Target, a DinB-like domain-containing protein: MSEEPTTSPQNFSPAWAGAEGRTDPPLVGDEREVLLAYLEFHRETFALKCAGVPVERLSELLVPPSGLSLHGLLRHLTGVEQWWLQIQFAGDESVPLLYYSDDDPDQDFERLDGDFEQALATWRAQVATSRRIVAAAPSLDATGIHKATGQPVSLRRILVHLLAEYARHNGHADLLRERADGTTGY

Starting binder, a 66-residue minibinder: MSLMDRAAALFERYFGPLSRRRSRRRRVSEAAFVAYINELDRLNGLTAEDRVEIYEEFYLANPIFQ

Here is the predicted structure of the unmutated complex.
């Protein structure tokens, strides 16, 4: 029995949009509700872009000369989650940095020989940590420390940064997925 | 040598090879910039204003972090 849709040569299904368990952000809501809904939408979207890709293609650099891969993006977004929310906002200095060290700063995109399912589980755990941190914050005006400058940085600014990170990298993931198996879609 | 000259020299040591690689390269982590600016601070005694100025000049303006 064919694994392809009956009417399309592409792997993309119309069911990816919204109906595949993604929740459209609300048209009306307060700032916190709307920002968090958009962040969740893009987190779910990234996971969908990786779903069903053969394991050997997840680490492939499918858009040369770019060093981007779906596996590298997963490791990168995991690190971005940890860096902005757990490290800088929450001030948790007790955890080792994910997919970064001073002696191998490029490792998130370059050390792709690990198990993708483990990287995905690590990302899911980091997102759960992010959600707990945000849920405990008293307002979007609450601040952590921006380590590069020593200045305060607000949760609002961090959430907008994360949303920008995910939206931009989902655009990269769109192209990587299309190159991997012809699947398209938002 | 001015602070900005010393900042540029240390920046070249930390990031020069990465910025000159021929193919499009992955974005460099902000944690790497933090390591750089902390070393610069240790060597020179940066004020809070210095850190902001160096961040604007060397991080925000540089495509390797964007």
């Amino acid at each position: 029995m064919s694994e392809e849709p009956t009417t399309s040569p592409q792997n993309f299904s119309p069911a990816w949009a919204g109906a595949e368990g993604r929740t459209d952000p609300p048209l009306v809501g307060d700032e916190r509700e709307v920002l968090l809904a958009y962040l969740e939408f893009h987190r779910e979207t990234f996971a969908l872009k990786c779903a069903g890709v053969p394991v050997e293609r997840l680490s492939e650099l499918l858009v040369p000369p770019s060093g981007l891969s779906l596996h590298g993006l997963l490791r990168h977004l995991t690190g971005v989650e940890q860096w902005w929310l757990q490290i800088q906002f929450a001030g948790d200095e007790s955890v080792p940095l994910l997919y970064y060290s001073d002696d191998d700063p490029d490792q998130d995109f370059e050390r792709l020989d690990g198990d993708f399912e483990q990287a995905l589980a690590t990302w899911r755990a980091q997102v759960a940590t992010s959600r707990r941190i945000v849920a405990a914050a008293p307002s979007l005006d609450a601040t952590g420390i921006h380590k590069a400058t020593g200045q305060p940085v607000s949760l609002r600014r961090i959430l907008v940064h994360l949303l920008a990170e995910y939206a931009r990298h989902n655009g990269h993931a769109d192209l990587l997925r299309e190159r991997a198996d012809g699947t398209t879609g938002y | 040598m001015s602070l900005m000259d010393r900042a540029a020299a240390l920046f070249e040591r930390y990031f020069g090879p990465l910025s000159r690689r021929r193919s499009r390269r992955r974005r460099v982590s902000e944690a790497a910039f933090v390591a750089y600016i902390n070393e610069l601070d240790r060597l020179n005694g940066l004020t809070a204003e210095d850190r902001v100025e160096i961040y604007e000049e060397f991080y925000l303006a540089n495509p390797i972090f964007q």

The site on the target combined an aromatic patch (Trp83, Trp84, Tyr100), a strand and loop running from His146 to Gln151, and an acidic stretch around Asp106. The binder's second helix lay against the aromatics and Ala148, its third helix covered the area around Thr149, and an arginine-rich loop faced the acidic stretch. All structures and outcomes here were computed from models of the interface, not measured.

## Trial 1

Scoring Leu18Phe + Ser29Glu suggested much poorer binding. Both are binder loop positions: Leu18 had grazed target Asp106, and Ser29 had rested on Tyr100. The variant could not be placed reliably. A new negative charge near an acidic surface may have hurt, but so may the bulkier ring.

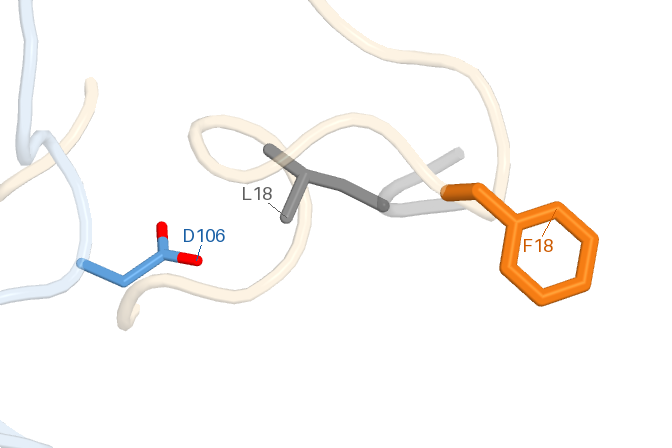
Leu18Phe overlaid on the earlier pose near target Asp106, with the old side chain gray, the new one orange and target residues blue. Throughout, dashed lines are the polar contacts of just the one model drawn; the text goes by what most predictions agree on, which may be fewer bonds.

## Trial 2

Ala31Pro + Val34Asn gave a predicted affinity gain and became the baseline. In the binder's second helix, Pro31 kept alanine's packing on target Trp83 and Tyr100, while Asn34 held on to Trp83 and Lys147 but let go of Ala148. Elsewhere, binder Arg21 lost its salt bridge to target Glu110, Arg26 left Phe109, and Ser29 loosened from Tyr100.

Those changes do not explain the gain. Proline suits a helix's first turn and stacks well on aromatic rings, so it may have steadied this region, but neither edit was tested alone.

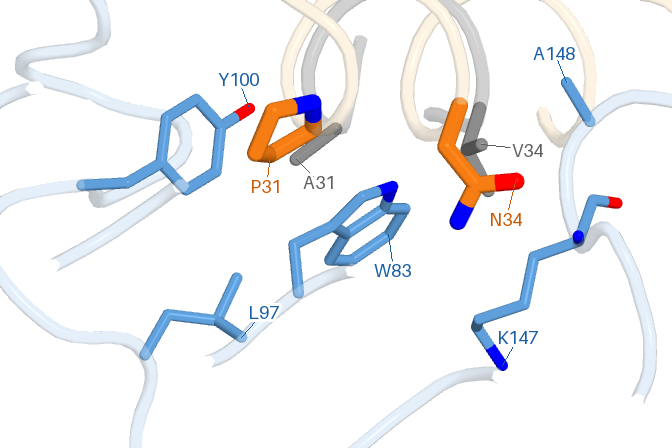
Ala31Pro and Val34Asn with target Trp83, Tyr100, Lys147 and Ala148.

## Trial 3

The predicted effect of Arg27Ser + Ala48His on binding was unfavorable. In the baseline, binder loop residue Arg27 formed salt bridges with target Asp106 and Asp108 and lay against Phe109; serine only brushed Asp106. Position 48, in the third helix, stayed peripheral. Losing the arginine's charge and reach is the likelier cause, and binder Arg21 regaining target Glu110 did not offset the drop.

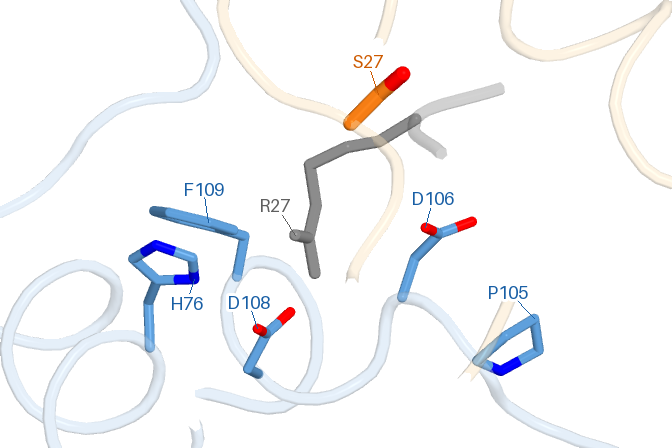
Arg27Ser with target Asp106, Asp108 and Phe109.

## Trial 4

The Arg26Leu + Arg51Gln variant lost a great deal of predicted affinity and had no dependable pose. Binder Arg26 had lacked a lasting contact, whereas Arg51, in the third helix, had hydrogen-bonded to the backbone of target Lys147 and Ala148 and packed on Thr149. Glutamine may be too short for that job, though the pair also removed positive charge facing an acidic target.

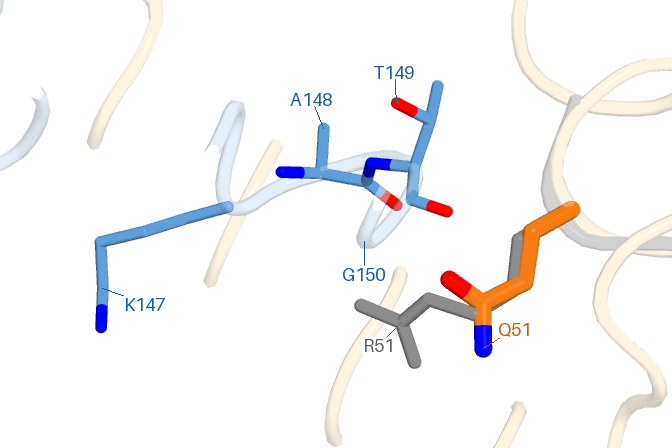
Arg51Gln overlaid on the earlier pose beside target Lys147, Ala148 and Thr149.

## Trial 5

After Ser29Asn + Ile37Leu, the modelled interface was plausibly less stable. Binder Asn29 gained a hydrogen bond to the backbone of target Pro105, Leu37 still packed on Ala148, and Glu30 picked up a bond to His146. However, binder Phe33 came off target Ala148, and Arg51 lost its hold on Lys147 and Thr149. The new polar contacts apparently did not repay the looser grip on that loop.

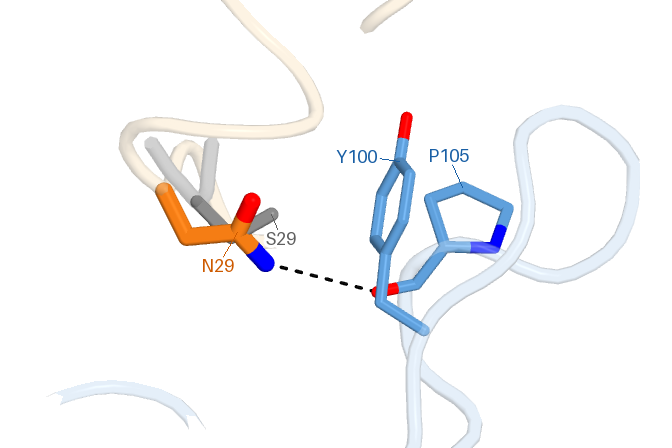
Ser29Asn with target Tyr100 and Pro105.

## Trial 6

Pro31Ala + Phe33Met was predicted to bind far more poorly, with no trustworthy placement. Binder Pro31 had sat against target Trp83 and Tyr100, and Phe33 against Ala148. Both edits traded a ring for something more flexible, which may have loosened the second helix. Alanine had docked at 31 in the starting design, so the reversion is not an obvious explanation by itself.

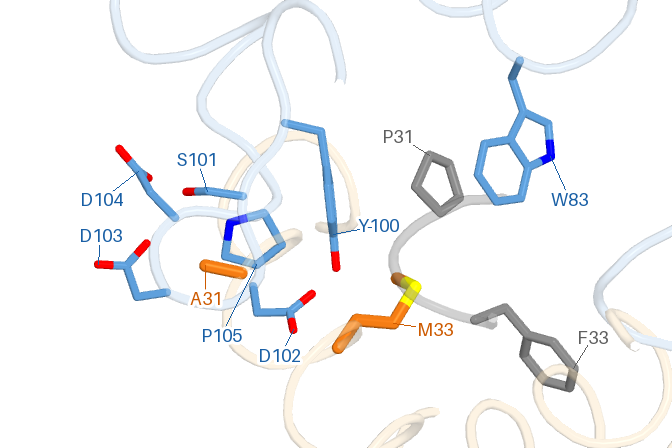
Pro31Ala and Phe33Met overlaid on the earlier pose, with target Trp83 and Tyr100.

## Trial 7

Arg27Glu + Gln66Asp came out at roughly predicted parity, and the baseline stayed. Binder residue 27 gave up target Asp106, Asp108 and Phe109 and instead formed a salt bridge with Arg168, despite nearby Glu165. The binder's terminal residue 66 had no persistent contact in either form. The charge reversal was probably tolerated because this part of the target offers partners of both signs.

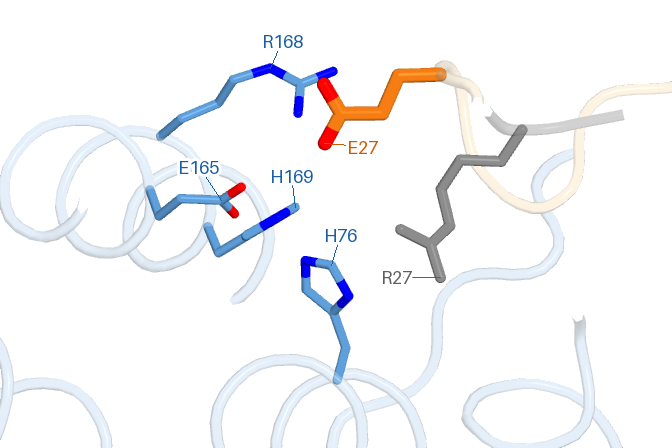
Arg27Glu with target Glu165 and Arg168, the old binder overlaid on the new pose.

## Trial 8

The computed effect of Ala32Arg + Phe33Leu was strongly unfavorable. Binder Ala32 had packed on target Tyr100; arginine reached instead to Pro105 and made a salt bridge with Asp106. Leu33 lost phenylalanine's contact with target Ala148, and the pose shifted. The likely lesson is that a new salt bridge can be a poor trade for close packing along the second helix.

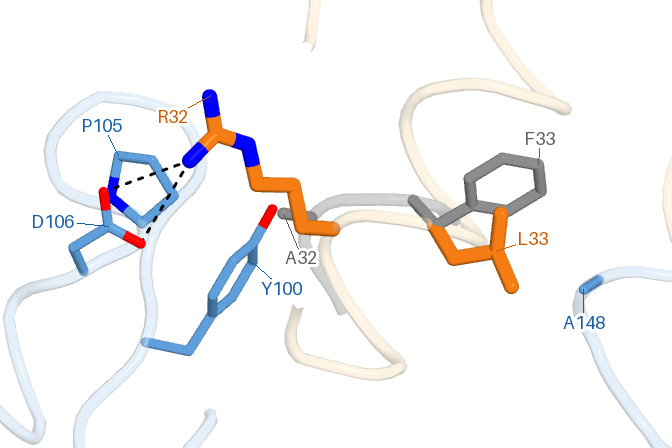
Ala32Arg and Phe33Leu with target Tyr100, Pro105, Asp106 and Ala148.

## Trial 9

The Ala32Leu + Val52Ala variant lost predicted affinity. Binder Leu32 kept target Tyr100, added a backbone hydrogen bond to it and reached Pro105. In the third helix, Val52 had packed on target Thr149 and Gln151, but alanine scarcely reached Thr149. That lost packing is the more visible cost, although the larger residue at 32 cannot be cleared.

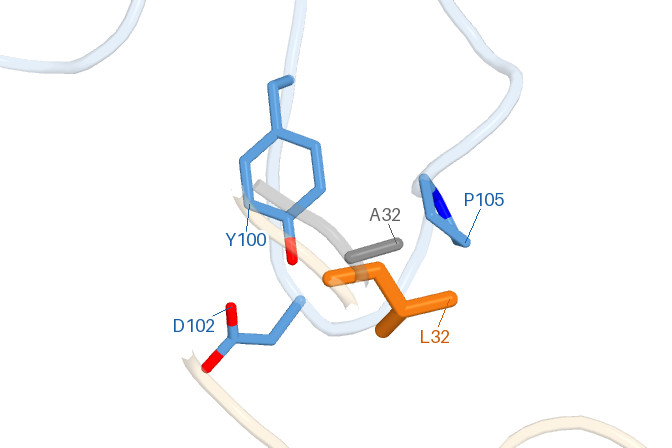
Ala32Leu with target Tyr100, Asp102 and Pro105.

## Trial 10

Asn34Gln + Ala48Val left the interface plausibly much less stable, and the prediction settled on no clear pose. Binder Asn34 had fitted against target Trp83 and Lys147, while Ala48 only skimmed Thr149 and Gln151. Valine and asparagine had both docked at 34, so glutamine may be too long there. Valine at 48 is also a poorer helix former than alanine.

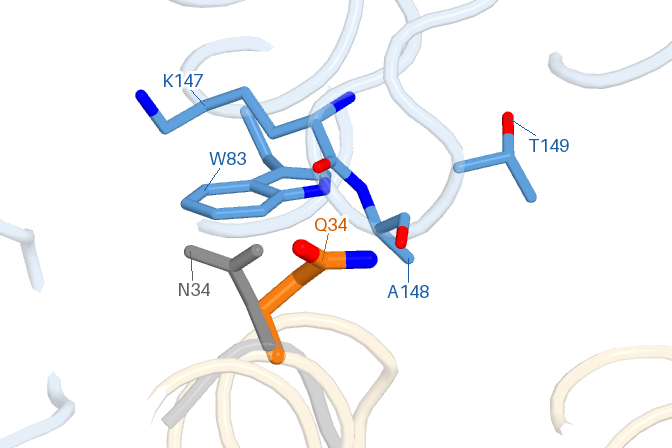
Asn34Gln overlaid on the earlier pose near target Trp83, Lys147 and Ala148.

## Trial 11

Scoring Glu30Trp + Pro31Ala pointed to much poorer binding, without a credible pose. Binder Glu30 had packed on target Trp83 and Trp84, next to Pro31 on Trp83 and Tyr100. Tryptophan might seem a natural partner for those rings, but it may not have had room, and the proline was removed at the same time.

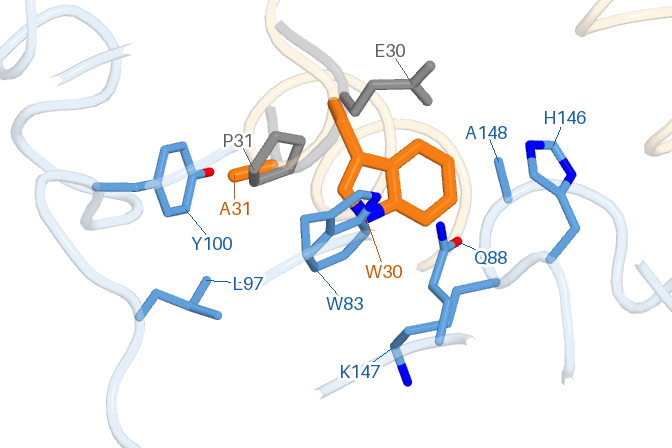
Glu30Trp and Pro31Ala overlaid on the earlier pose, with target Trp83, Tyr100 and His146.

## Trial 12

Arg24Pro + Ile64Ser brought a predicted affinity gain and was carried forward as the baseline. Neither binder loop position had a lasting target contact before or after, but binder Arg27 gained a hydrogen bond to target His76. Any benefit was probably indirect: proline may have restrained the loop carrying Arg27, or serine may have suited the tail better than a hydrophobic residue.

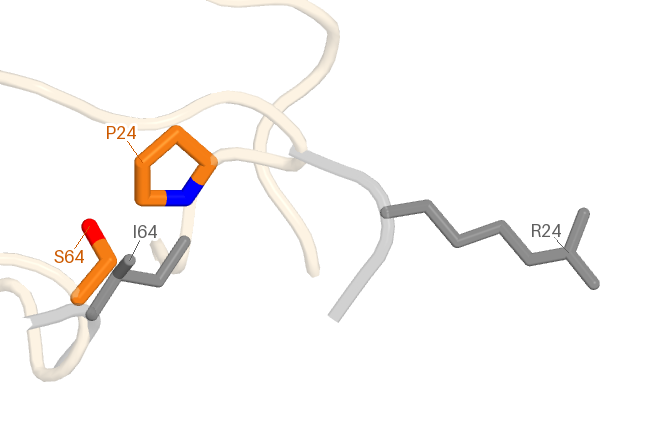
Arg24Pro and Ile64Ser, the old binder overlaid on the new pose, with no target residue close enough to draw.

## Trial 13

The modelled effect of Glu30Lys + Ile37Val was very unfavorable, and no convincing pose emerged. Binder Glu30 had lain against target Trp83 and Trp84, and Ile37 against Ala148. Lysine reversed the charge at the start of the second helix, where a negative residue generally helps, while valine shortened a packing side chain. Either could have mattered.

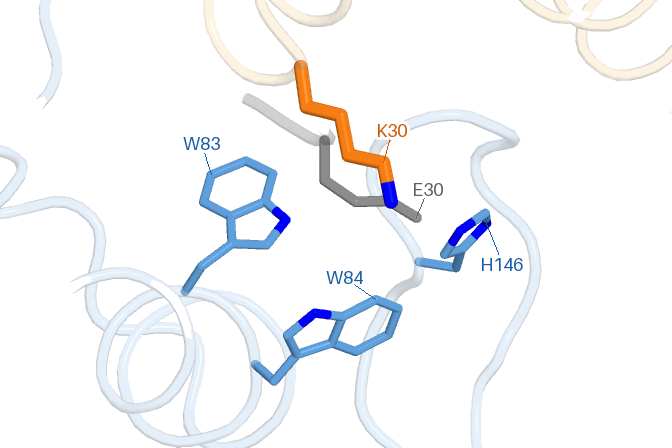
Glu30Lys with target Trp83, Trp84 and His146.

## Trial 14

The Arg27Lys + Pro31Tyr variant was predicted to lose affinity. Binder Lys27 kept target Asp108 and Phe109 but lost His76 and Asp106. Tyr31 retained target Trp83 and Tyr100, added packing on Gly79 and Leu97, and hydrogen-bonded to Gln82 and the Gly79 backbone, though the backbone bond to Tyr100 disappeared. The extra contacts may not have made up for losing proline's rigidity and arginine's broad hydrogen-bonding head.

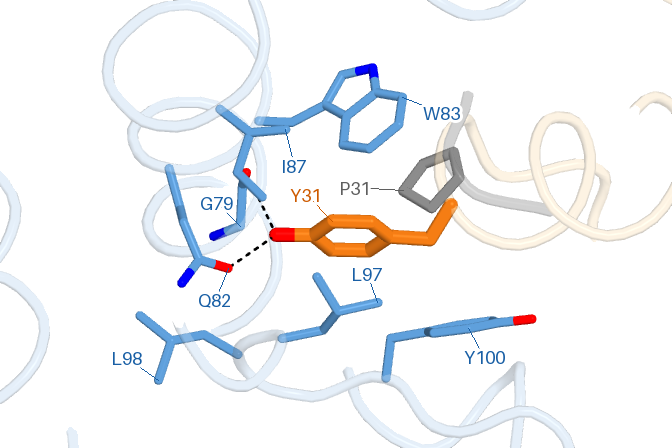
Pro31Tyr with target Gly79, Gln82, Trp83, Leu97 and Tyr100.

## Trial 15

With Glu30Phe + Ile37Val, the predicted interface was plausibly far less stable, and the binder's position was unresolved. The edits again altered the binder residues facing target Trp83 and Trp84 (30) and Ala148 (37). An aromatic ring did not rescue what lysine had failed at, but both variants carried Val37, so position 30 cannot take all the blame.

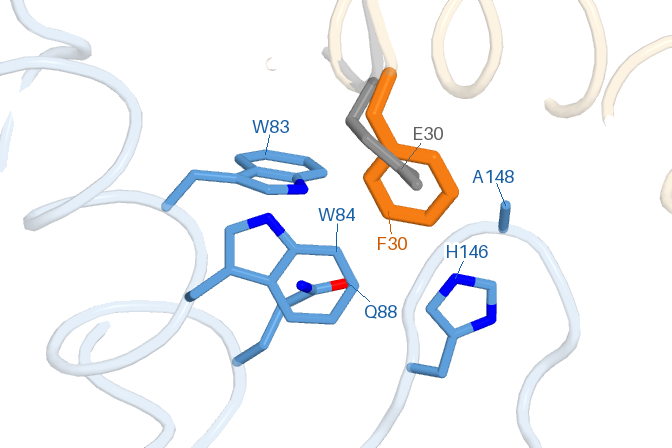
Glu30Phe overlaid on the earlier pose beside target Trp83, Trp84 and His146.

## Trial 16

Arg27Gln + Tyr55Gln was computed to bind much more poorly and could not be docked with confidence. Binder Arg27 had engaged target His76, Asp106, Asp108 and Phe109, while Tyr55, in the third helix, had covered His146, Ala148 and Thr149. Neutral glutamine could supply neither salt bridges nor a flat ring, so both ends of the interface were probably weakened.

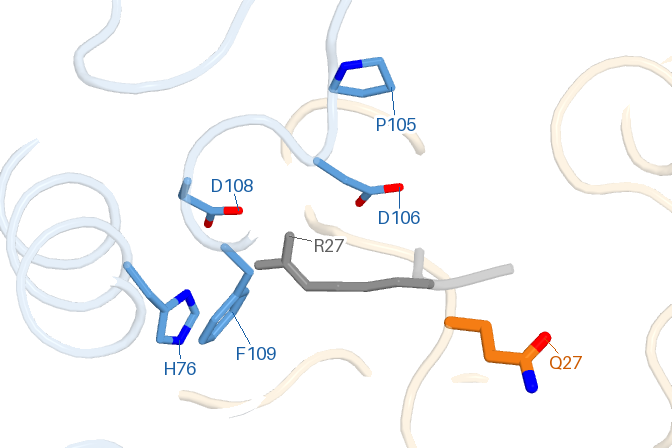
Arg27Gln overlaid on the earlier pose near target His76, Asp106, Asp108 and Phe109.

## Trial 17

Glu30Arg + Ala35Leu produced a large predicted affinity loss, again with no reliable pose. Binder Glu30 had packed on target Trp83 and Trp84, and Ala35 had only brushed Tyr100 and Asp102. Leucine may have crowded that edge. Still, every replacement for Glu30 had fared badly, across different partner edits, which suggests that its size or negative charge mattered.

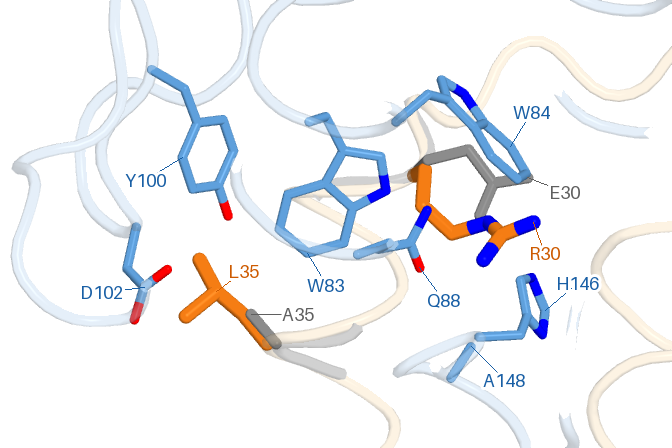
Glu30Arg and Ala35Leu overlaid on the earlier pose, with target Trp83, Trp84, Tyr100 and Asp102.

## The resulting design

The best design came from trial 12 and carried Arg24Pro + Ala31Pro + Val34Asn + Ile64Ser. It was predicted to bind far better than the start, with a confidently modelled interface.

Final binder: MSLMDRAAALFERYFGPLSRRRSPRRRVSEPAFNAYINELDRLNGLTAEDRVEIYEEFYLANPSFQ

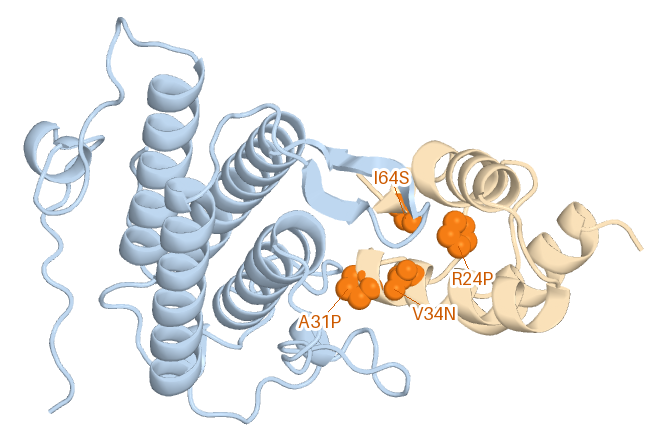
The final complex, with the target pale blue, the binder pale orange and side chains that differ from the start as orange spheres.

## What this target wants

Because edits came in pairs, these preferences are inferences. Against the target's aromatic patch, the predictions favor a close-fitting second helix: binder Glu30 on Trp83 and Trp84, Pro31 on Trp83 and Tyr100, and a small Ala32 on Tyr100. Binder Asn34 suited the space by target Trp83 and Lys147, and in the final model also hydrogen-bonded to the Ala148 backbone.

Around target His146 to Gln151, they favor keeping the binder's hydrophobic cover of Phe33, Ile37, Val52 and Tyr55, with Arg51 reaching the loop's backbone. At binder position 27 they favor a charged residue with a partner: arginine engaged target His76, Asp106, Asp108 and Phe109, while glutamate found Arg168 in a variant that roughly broke even. Loop positions away from the interface also seem worth exploring.

The predictions argue against aromatic or positive residues at binder position 30, longer side chains at 32 and 34, and trimming the residues that cover target Ala148 and Thr149. New contacts did not pay off in variants that also gave up existing ones.